Fitting a nanobody to a DUF5666 domain-containing protein

The surface this nanobody covers on its target, a DUF5666 domain-containing protein, is a set of strands and loops where nonpolar side chains lie among many lysines. Every structure and binding outcome here is computed, not measured.

Target sequence: MTRHLLCLALLFGATASVQEQAQAVTTTQASIPGKGKYMGVIAKIDATKGVLGMKTKSGKPLMVKATAKTKVIIAGKPAKFSDLAVGDKIVVKGKLDKKKKVVIAALIASK

Starting nanobody: EVQLVESGGGLVQAGGSLRLSCVASGITISKAFMAWYRQPPGNERDWVATILGSAIDYADSVKGRFTVSRDNAKNTLYLQMNSLEPEDTATYYCWDGPNDIWGQGTLVTVSS

Predicted starting complex, target first:
Amino acid sequence: MTRHLLCLALLFGATASVQEQAQAVTTTQASIPGKGKYMGVIAKIDATKGVLGMKTKSGKPLMVKATAKTKVIIAGKPAKFSDLAVGDKIVVKGKLDKKKKVVIAALIASK
Amino acid sequence: EVQLVESGGGLVQAGGSLRLSCVASGITISKAFMAWYRQPPGNERDWVATILGSAIDYADSVKGRFTVSRDNAKNTLYLQMNSLEPEDTATYYCWDGPNDIWGQGTLVTVSS
């Protein structure tokens, strides 16, 4: 009986596996906290630096920075950051870095 | 190679005005995507204003009191600060977004 309770202590290891799944989900959610959706028209782009400036619908400037993980979609197809152009109407999903007022893009989509 | 030098800070009484300058080298101000930030004593750096072409946006705390402009001939970005309050006391920085370059800052102290 007592040694079977030690086997039940290994069920706490299985409980830890469930907690690892919950931690993985929580970590995934925490690694993209405050992810927002931003819409505007590209006003400037520096493809070499992976940076663009857009004007929102209200005319306000917003800087967007692409990373190696950023996905770019044009007309529903995978594309490169360098395929984006001034005048493109885009939707950006990413995290706002409030200290620099820059959106770190996870996704940049254009029609 | 990109350098930003802020100047124009100093001591001013509440209700007063001050104009800050950010002289740029290694970039062209007319094409720049730049911002002003400030760091109050003992606090983190806070966004003040962003300029992109003719588009300008301001933090709510400075709207109507602060104005961003530039002089392309002098390659200089300005921050005109009016109706200054003690809460505006900070070191002010200009920032070149694409290169992630900061100036050294200029201290503004607003006394009551």

Numbering runs sequentially along each chain, not by an antibody scheme, and residues are the nanobody's unless assigned to the target. Each variant is built on and compared with the template, the best design so far.

Problem: Does Phe33Arg in CDR1 do anything to predicted binding?

Solution: Yes, it weakens it greatly. Phe33 rests on target Gly53, Leu62 and Met63, while the variant cannot be placed reliably. This nonpolar patch probably accommodates a charge poorly.

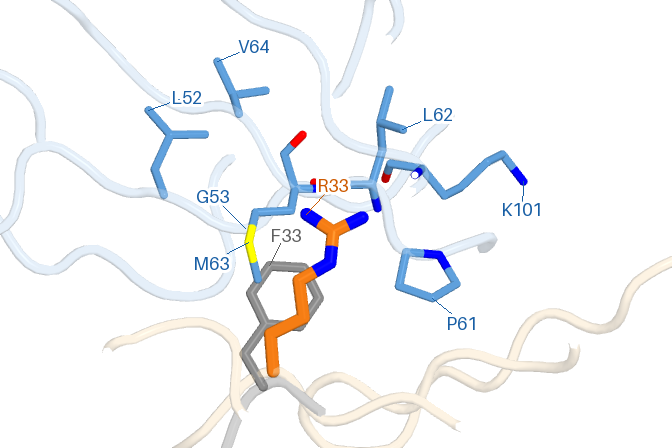
Phe33Arg laid onto the template's pose near target Leu62 and Met63, with the old side chain gray, the new orange and target residues blue. The close-ups each come from a single predicted structure, whose polar contacts are dashed; the text goes by what most predictions agree on, which may be fewer bonds.

Problem: Is Lys31Ile in CDR1, with Pro98Ser and Asp100Ser in CDR3, likely to gain or lose affinity?

Solution: Likely to lose it. No dependable pose emerges. Removing Pro98 from target Met63, or Asp100's salt bridge to target Lys100, may contribute.

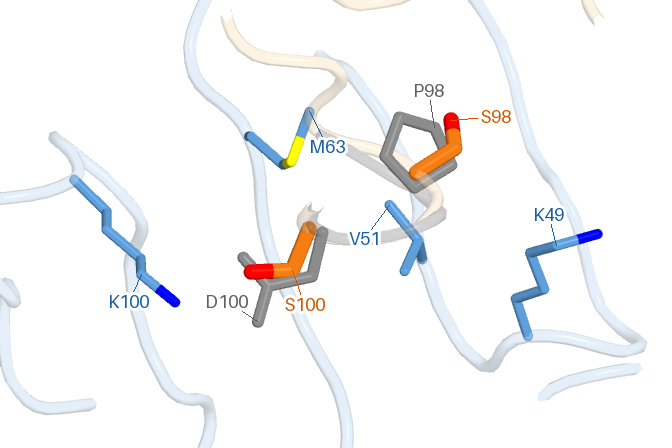
Pro98Ser and Asp100Ser overlaid on the template's pose near target Met63 and Lys100.

Problem: Which way does predicted affinity move with Ser30Asp and Phe33Met in CDR1?

Solution: Upward, and both enter the template. Position 30, previously unengaged, makes a backbone hydrogen bond to target Lys44. Met33 keeps target Met63 and reaches target Lys44, Val51 and Leu52, perhaps helped by its flexibility. Either substitution could be responsible.

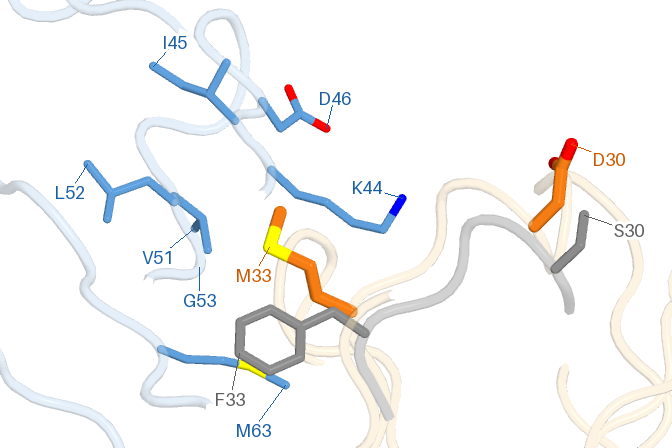
Phe33Met and Ser30Asp near target Lys44, Val51 and Met63.

Problem: Do Leu52Met and Ile56Trp in CDR2, with Gly97Arg in CDR3, affect modelled binding?

Solution: Yes, they weaken it sharply, leaving the pose uncertain. Leu52 lies against target Gly53 and Pro61, while Ile56 and Gly97 only graze the surface. Longer or bulkier replacements may not fit.

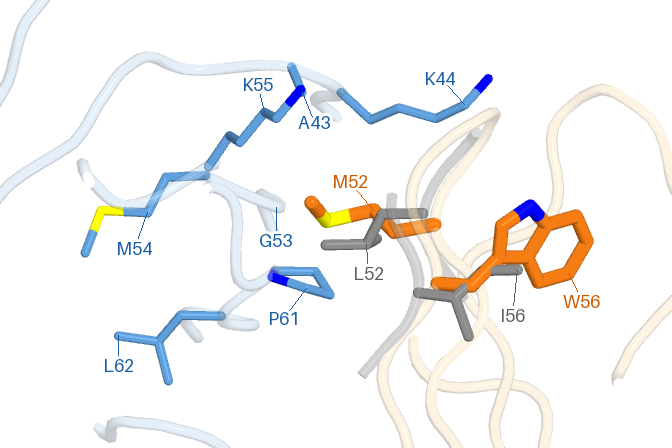
Leu52Met and Ile56Trp near target Gly53 and Pro61.

Problem: Is Ser54Asp in CDR2, with Gly97Ala and Asp100Glu, likely to gain or lose affinity?

Solution: Likely to gain, and all three join the template. Ala97 settles on target Met63, which glycine only brushed. The longer Glu100 forms its salt bridge with target Lys65 instead of target Lys100. Asp54 makes no lasting contact, and the individual contributions are unresolved.

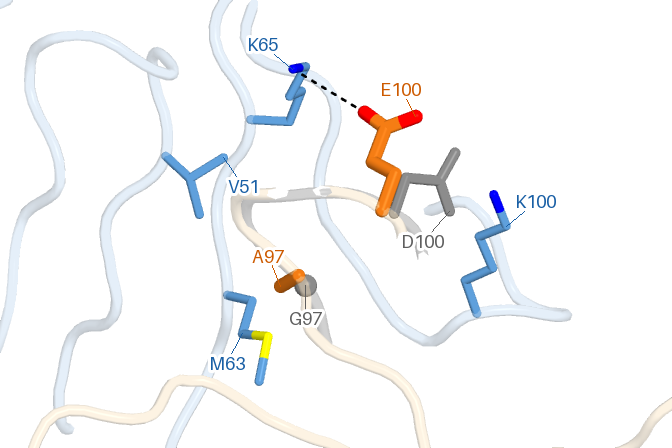
Asp100Glu and Gly97Ala near target Met63, Lys65 and Lys100.

Problem: Where does predicted affinity go with Met33Asp, Thr50Arg and Trp95Glu, one in each CDR?

Solution: Far downward, with no trustworthy pose. Met33 covers target Val51 and its neighbors, Thr50 target Pro61 and Met63, and Trp95 target Lys100 and Val102. Charges probably replace this largely nonpolar packing poorly.

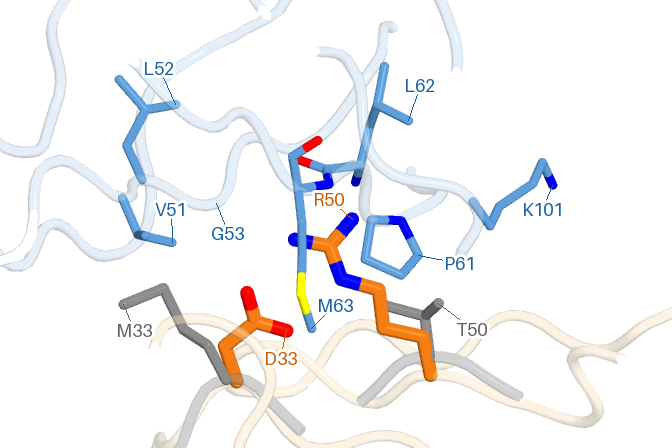
Met33Asp and Thr50Arg overlaid on the template's pose near target Val51, Pro61 and Met63.

Problem: Do Gly53Thr, Ile56Pro and Asp57Gly in CDR2 change predicted binding?

Solution: Yes, they weaken it greatly. Asp57 lies along target Lys60 and Pro61, whereas glycine hardly reaches the latter, and Leu52 loses target Lys44. Changing glycines and adding proline may also disturb the backbone.

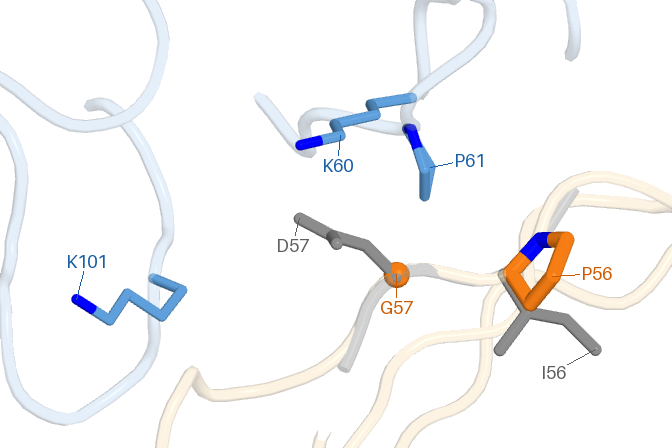
Asp57Gly and Ile56Pro near target Lys60 and Pro61.

Problem: Is the Thr50Ile, Pro98Thr and Glu100Arg variant likely to gain or lose affinity?

Solution: Likely to lose a great deal. Its placement is uncertain, but arginine would plausibly repel target Lys65, and Pro98's fit against target Asp46 and Lys49 may suffer.

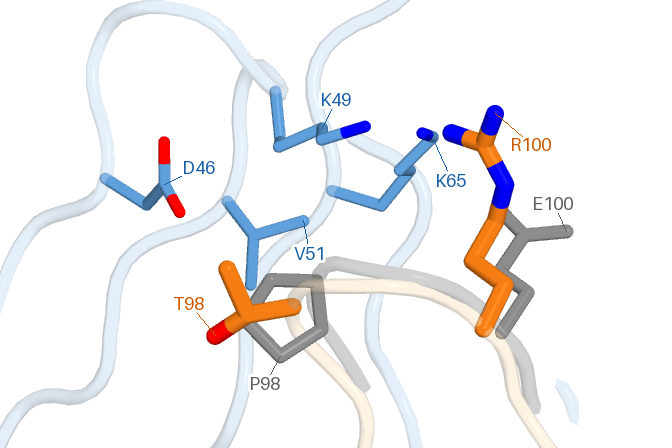
Glu100Arg and Pro98Thr overlaid on the template's pose near target Asp46, Lys49 and Lys65.

Problem: Which way does computed affinity move with Ile51Thr and Ile56Val in CDR2, plus Glu100Arg?

Solution: Steeply downward. Arg100 puts a positive charge beside target Lys65, replacing a salt bridge. Repulsion is a reasonable inference, though the two CDR2 positions, which scarcely meet the target, could matter indirectly.

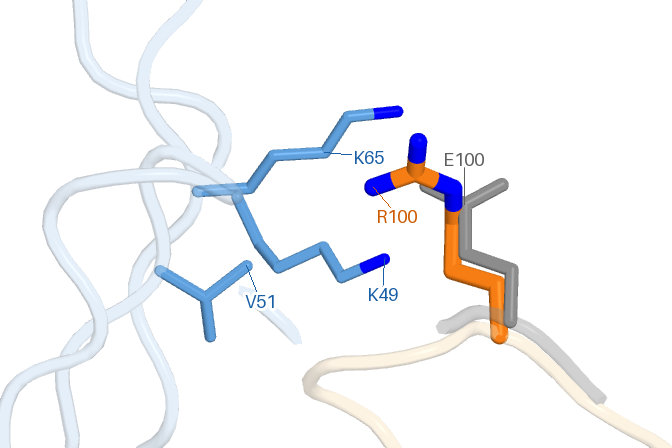
Glu100Arg near target Lys49, Val51 and Lys65.

Problem: Does Thr28Ile in CDR1 do anything to predicted binding?

Solution: Not really, it is about neutral, and the template stays. Neither side chain holds a contact with the target.

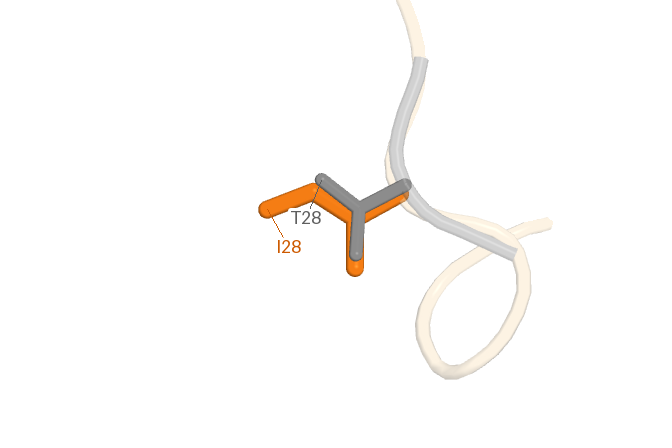
Thr28Ile, with no target residue near enough to draw.

Problem: Is the Leu52Tyr and Pro98Gly variant likely to gain or lose affinity?

Solution: Likely to lose heavily. Tyr52 adds hydrogen bonds to the backbone of target Met54 and Leu62, but Gly98 only skims target Asp46 and Lys49. Losing proline's packing and rigidity may outweigh the new bonds, or tyrosine may carry a cost the contacts do not reveal.

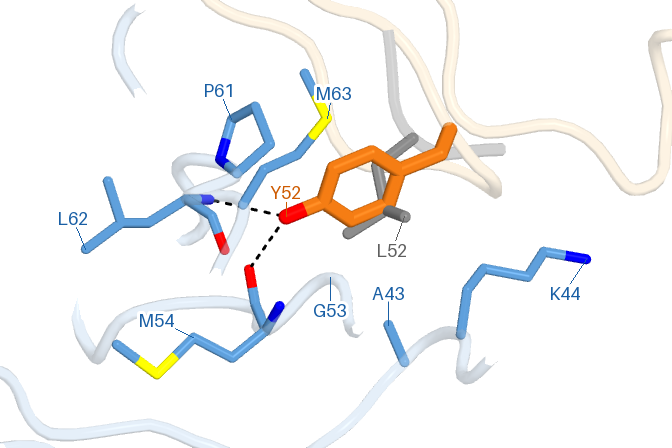
Leu52Tyr near target Met54, Leu62 and Met63.

Problem: In which direction does Leu52Ile move predicted affinity?

Solution: Upward, making this the template. Ile52 trades target Ala43 and Met54 for target Leu62 and Met63, while Met33 leaves target Met63. Branching closer to the backbone apparently suits this nonpolar stretch.

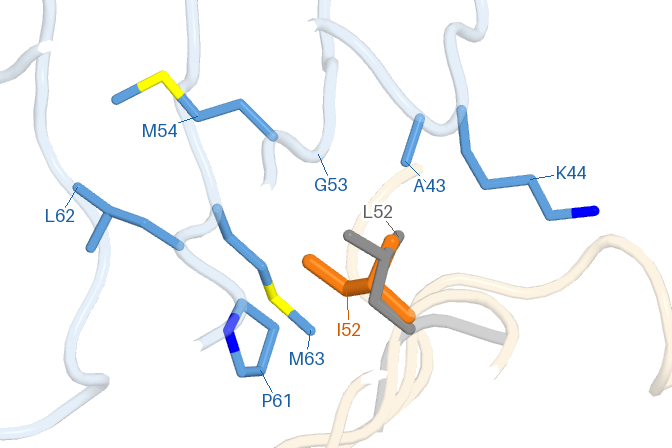
Leu52Ile near target Pro61, Leu62 and Met63.

Problem: Do Gly53Ala and Ala55Gln in CDR2 alter modelled binding?

Solution: Not appreciably, so neither is kept. Gln55 meets target Lys55 and Pro61 just as alanine does, and position 53 gives up only a glancing contact with target Lys44.

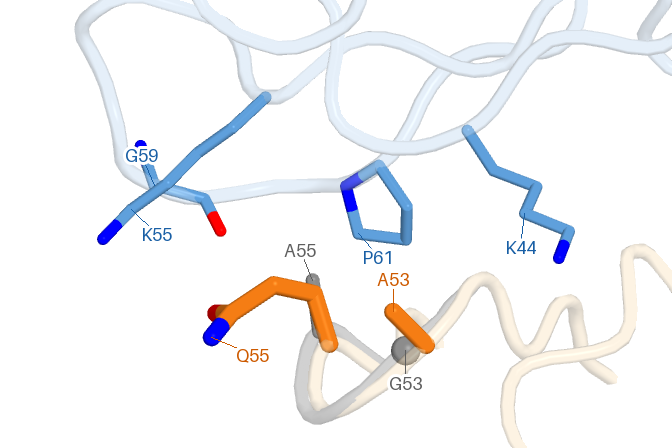
Ala55Gln and Gly53Ala near target Lys44, Lys55 and Pro61.

Problem: Is the Met33Phe, Ile52Leu and Pro98Phe variant likely to gain or lose affinity?

Solution: Likely to lose it. Phe98 spreads widely over the strands, but position 52 withdraws from target Pro61, Leu62 and Met63, Thr50 loses target Met63, and Trp95 loses target Val102. Undoing the favorable isoleucine probably contributes.

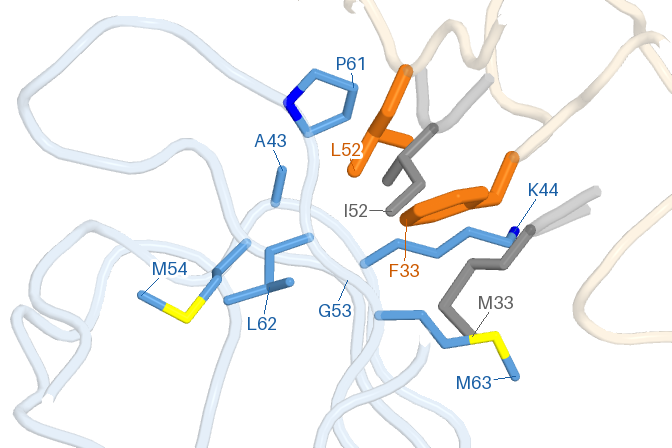
Met33Phe and Ile52Leu near target Gly53, Leu62 and Met63.

Problem: Where does expected affinity go with Thr50Tyr, Ile52Tyr and Asp57Glu?

Solution: Far downward, without a convincing pose. All three template residues touch target Pro61, so two aromatic rings and a longer acid may overcrowd that spot.

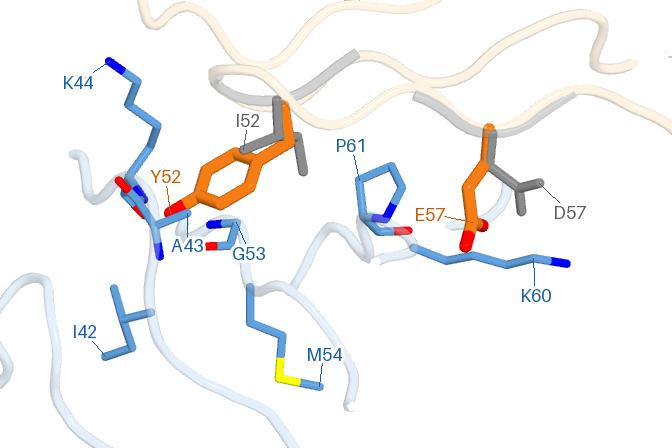
Ile52Tyr and Asp57Glu overlaid on the template's pose near target Gly53, Lys60 and Pro61.

Problem: Do Asp57Leu and Glu100Asp affect predicted binding?

Solution: Yes, they weaken it greatly. Leu57 still lies against target Lys60 and Pro61 but cannot form aspartate's salt bridge to that lysine. Position 100 switches from target Lys65 back to target Lys100. Either change could be costly.

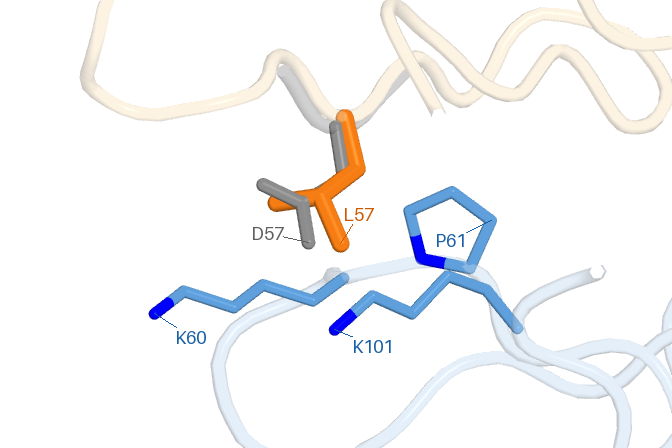
Asp57Leu near target Lys60, Pro61 and Lys101.

Problem: Is the Thr50Ser variant likely to gain or lose affinity?

Solution: Likely to lose it. Threonine sits against target Pro61 and Met63, which serine scarcely reaches. Both carry a hydroxyl, so the missing methyl group is the probable cause.

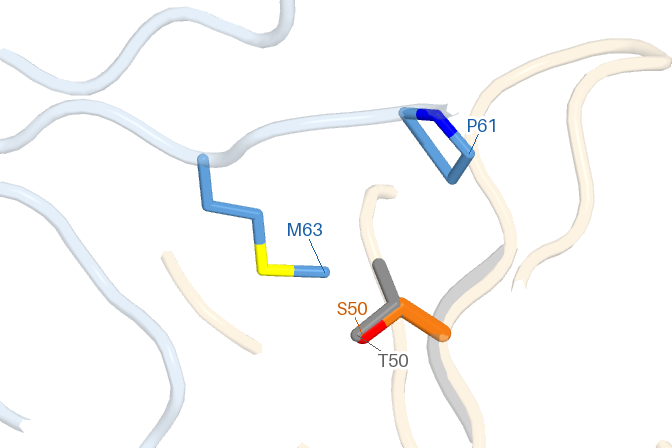
Thr50Ser near target Pro61 and Met63.

The best design overall carries Ser30Asp, Phe33Met, Leu52Ile, Ser54Asp, Gly97Ala and Asp100Glu. It is predicted to bind far better than the starting nanobody, with a confidently modelled interface.

Final nanobody: EVQLVESGGGLVQAGGSLRLSCVASGITIDKAMMAWYRQPPGNERDWVATIIGDAIDYADSVKGRFTVSRDNAKNTLYLQMNSLEPEDTATYYCWDAPNEIWGQGTLVTVSS

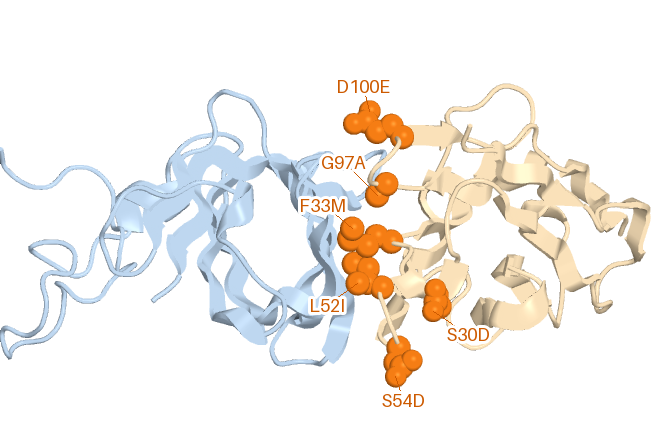
The final complex, with the target pale blue, the nanobody pale orange and side chains that differ from the start as orange spheres.

The predictions favor modestly sized, uncharged side chains over target Pro61 and Met63. The clearest evidence is for Thr50 and Ile52, both branched near the backbone and both tested singly. Ala97 and the flexible Met33 extend this packing, though each arrives with other substitutions. Trp95 covers target Val102, and Pro98 covers target Asp46 and Lys49.

Around that patch, the predictions favor acids that reach lysines: Asp57 for target Lys60 and Glu100 for target Lys65. They disfavor arginine at 33 and serine at 50. Judging from combined substitutions only, they also disfavor other charges in the packed center, tyrosine at 50 or 52, replacing Asp57 or Pro98, and arginine at 100.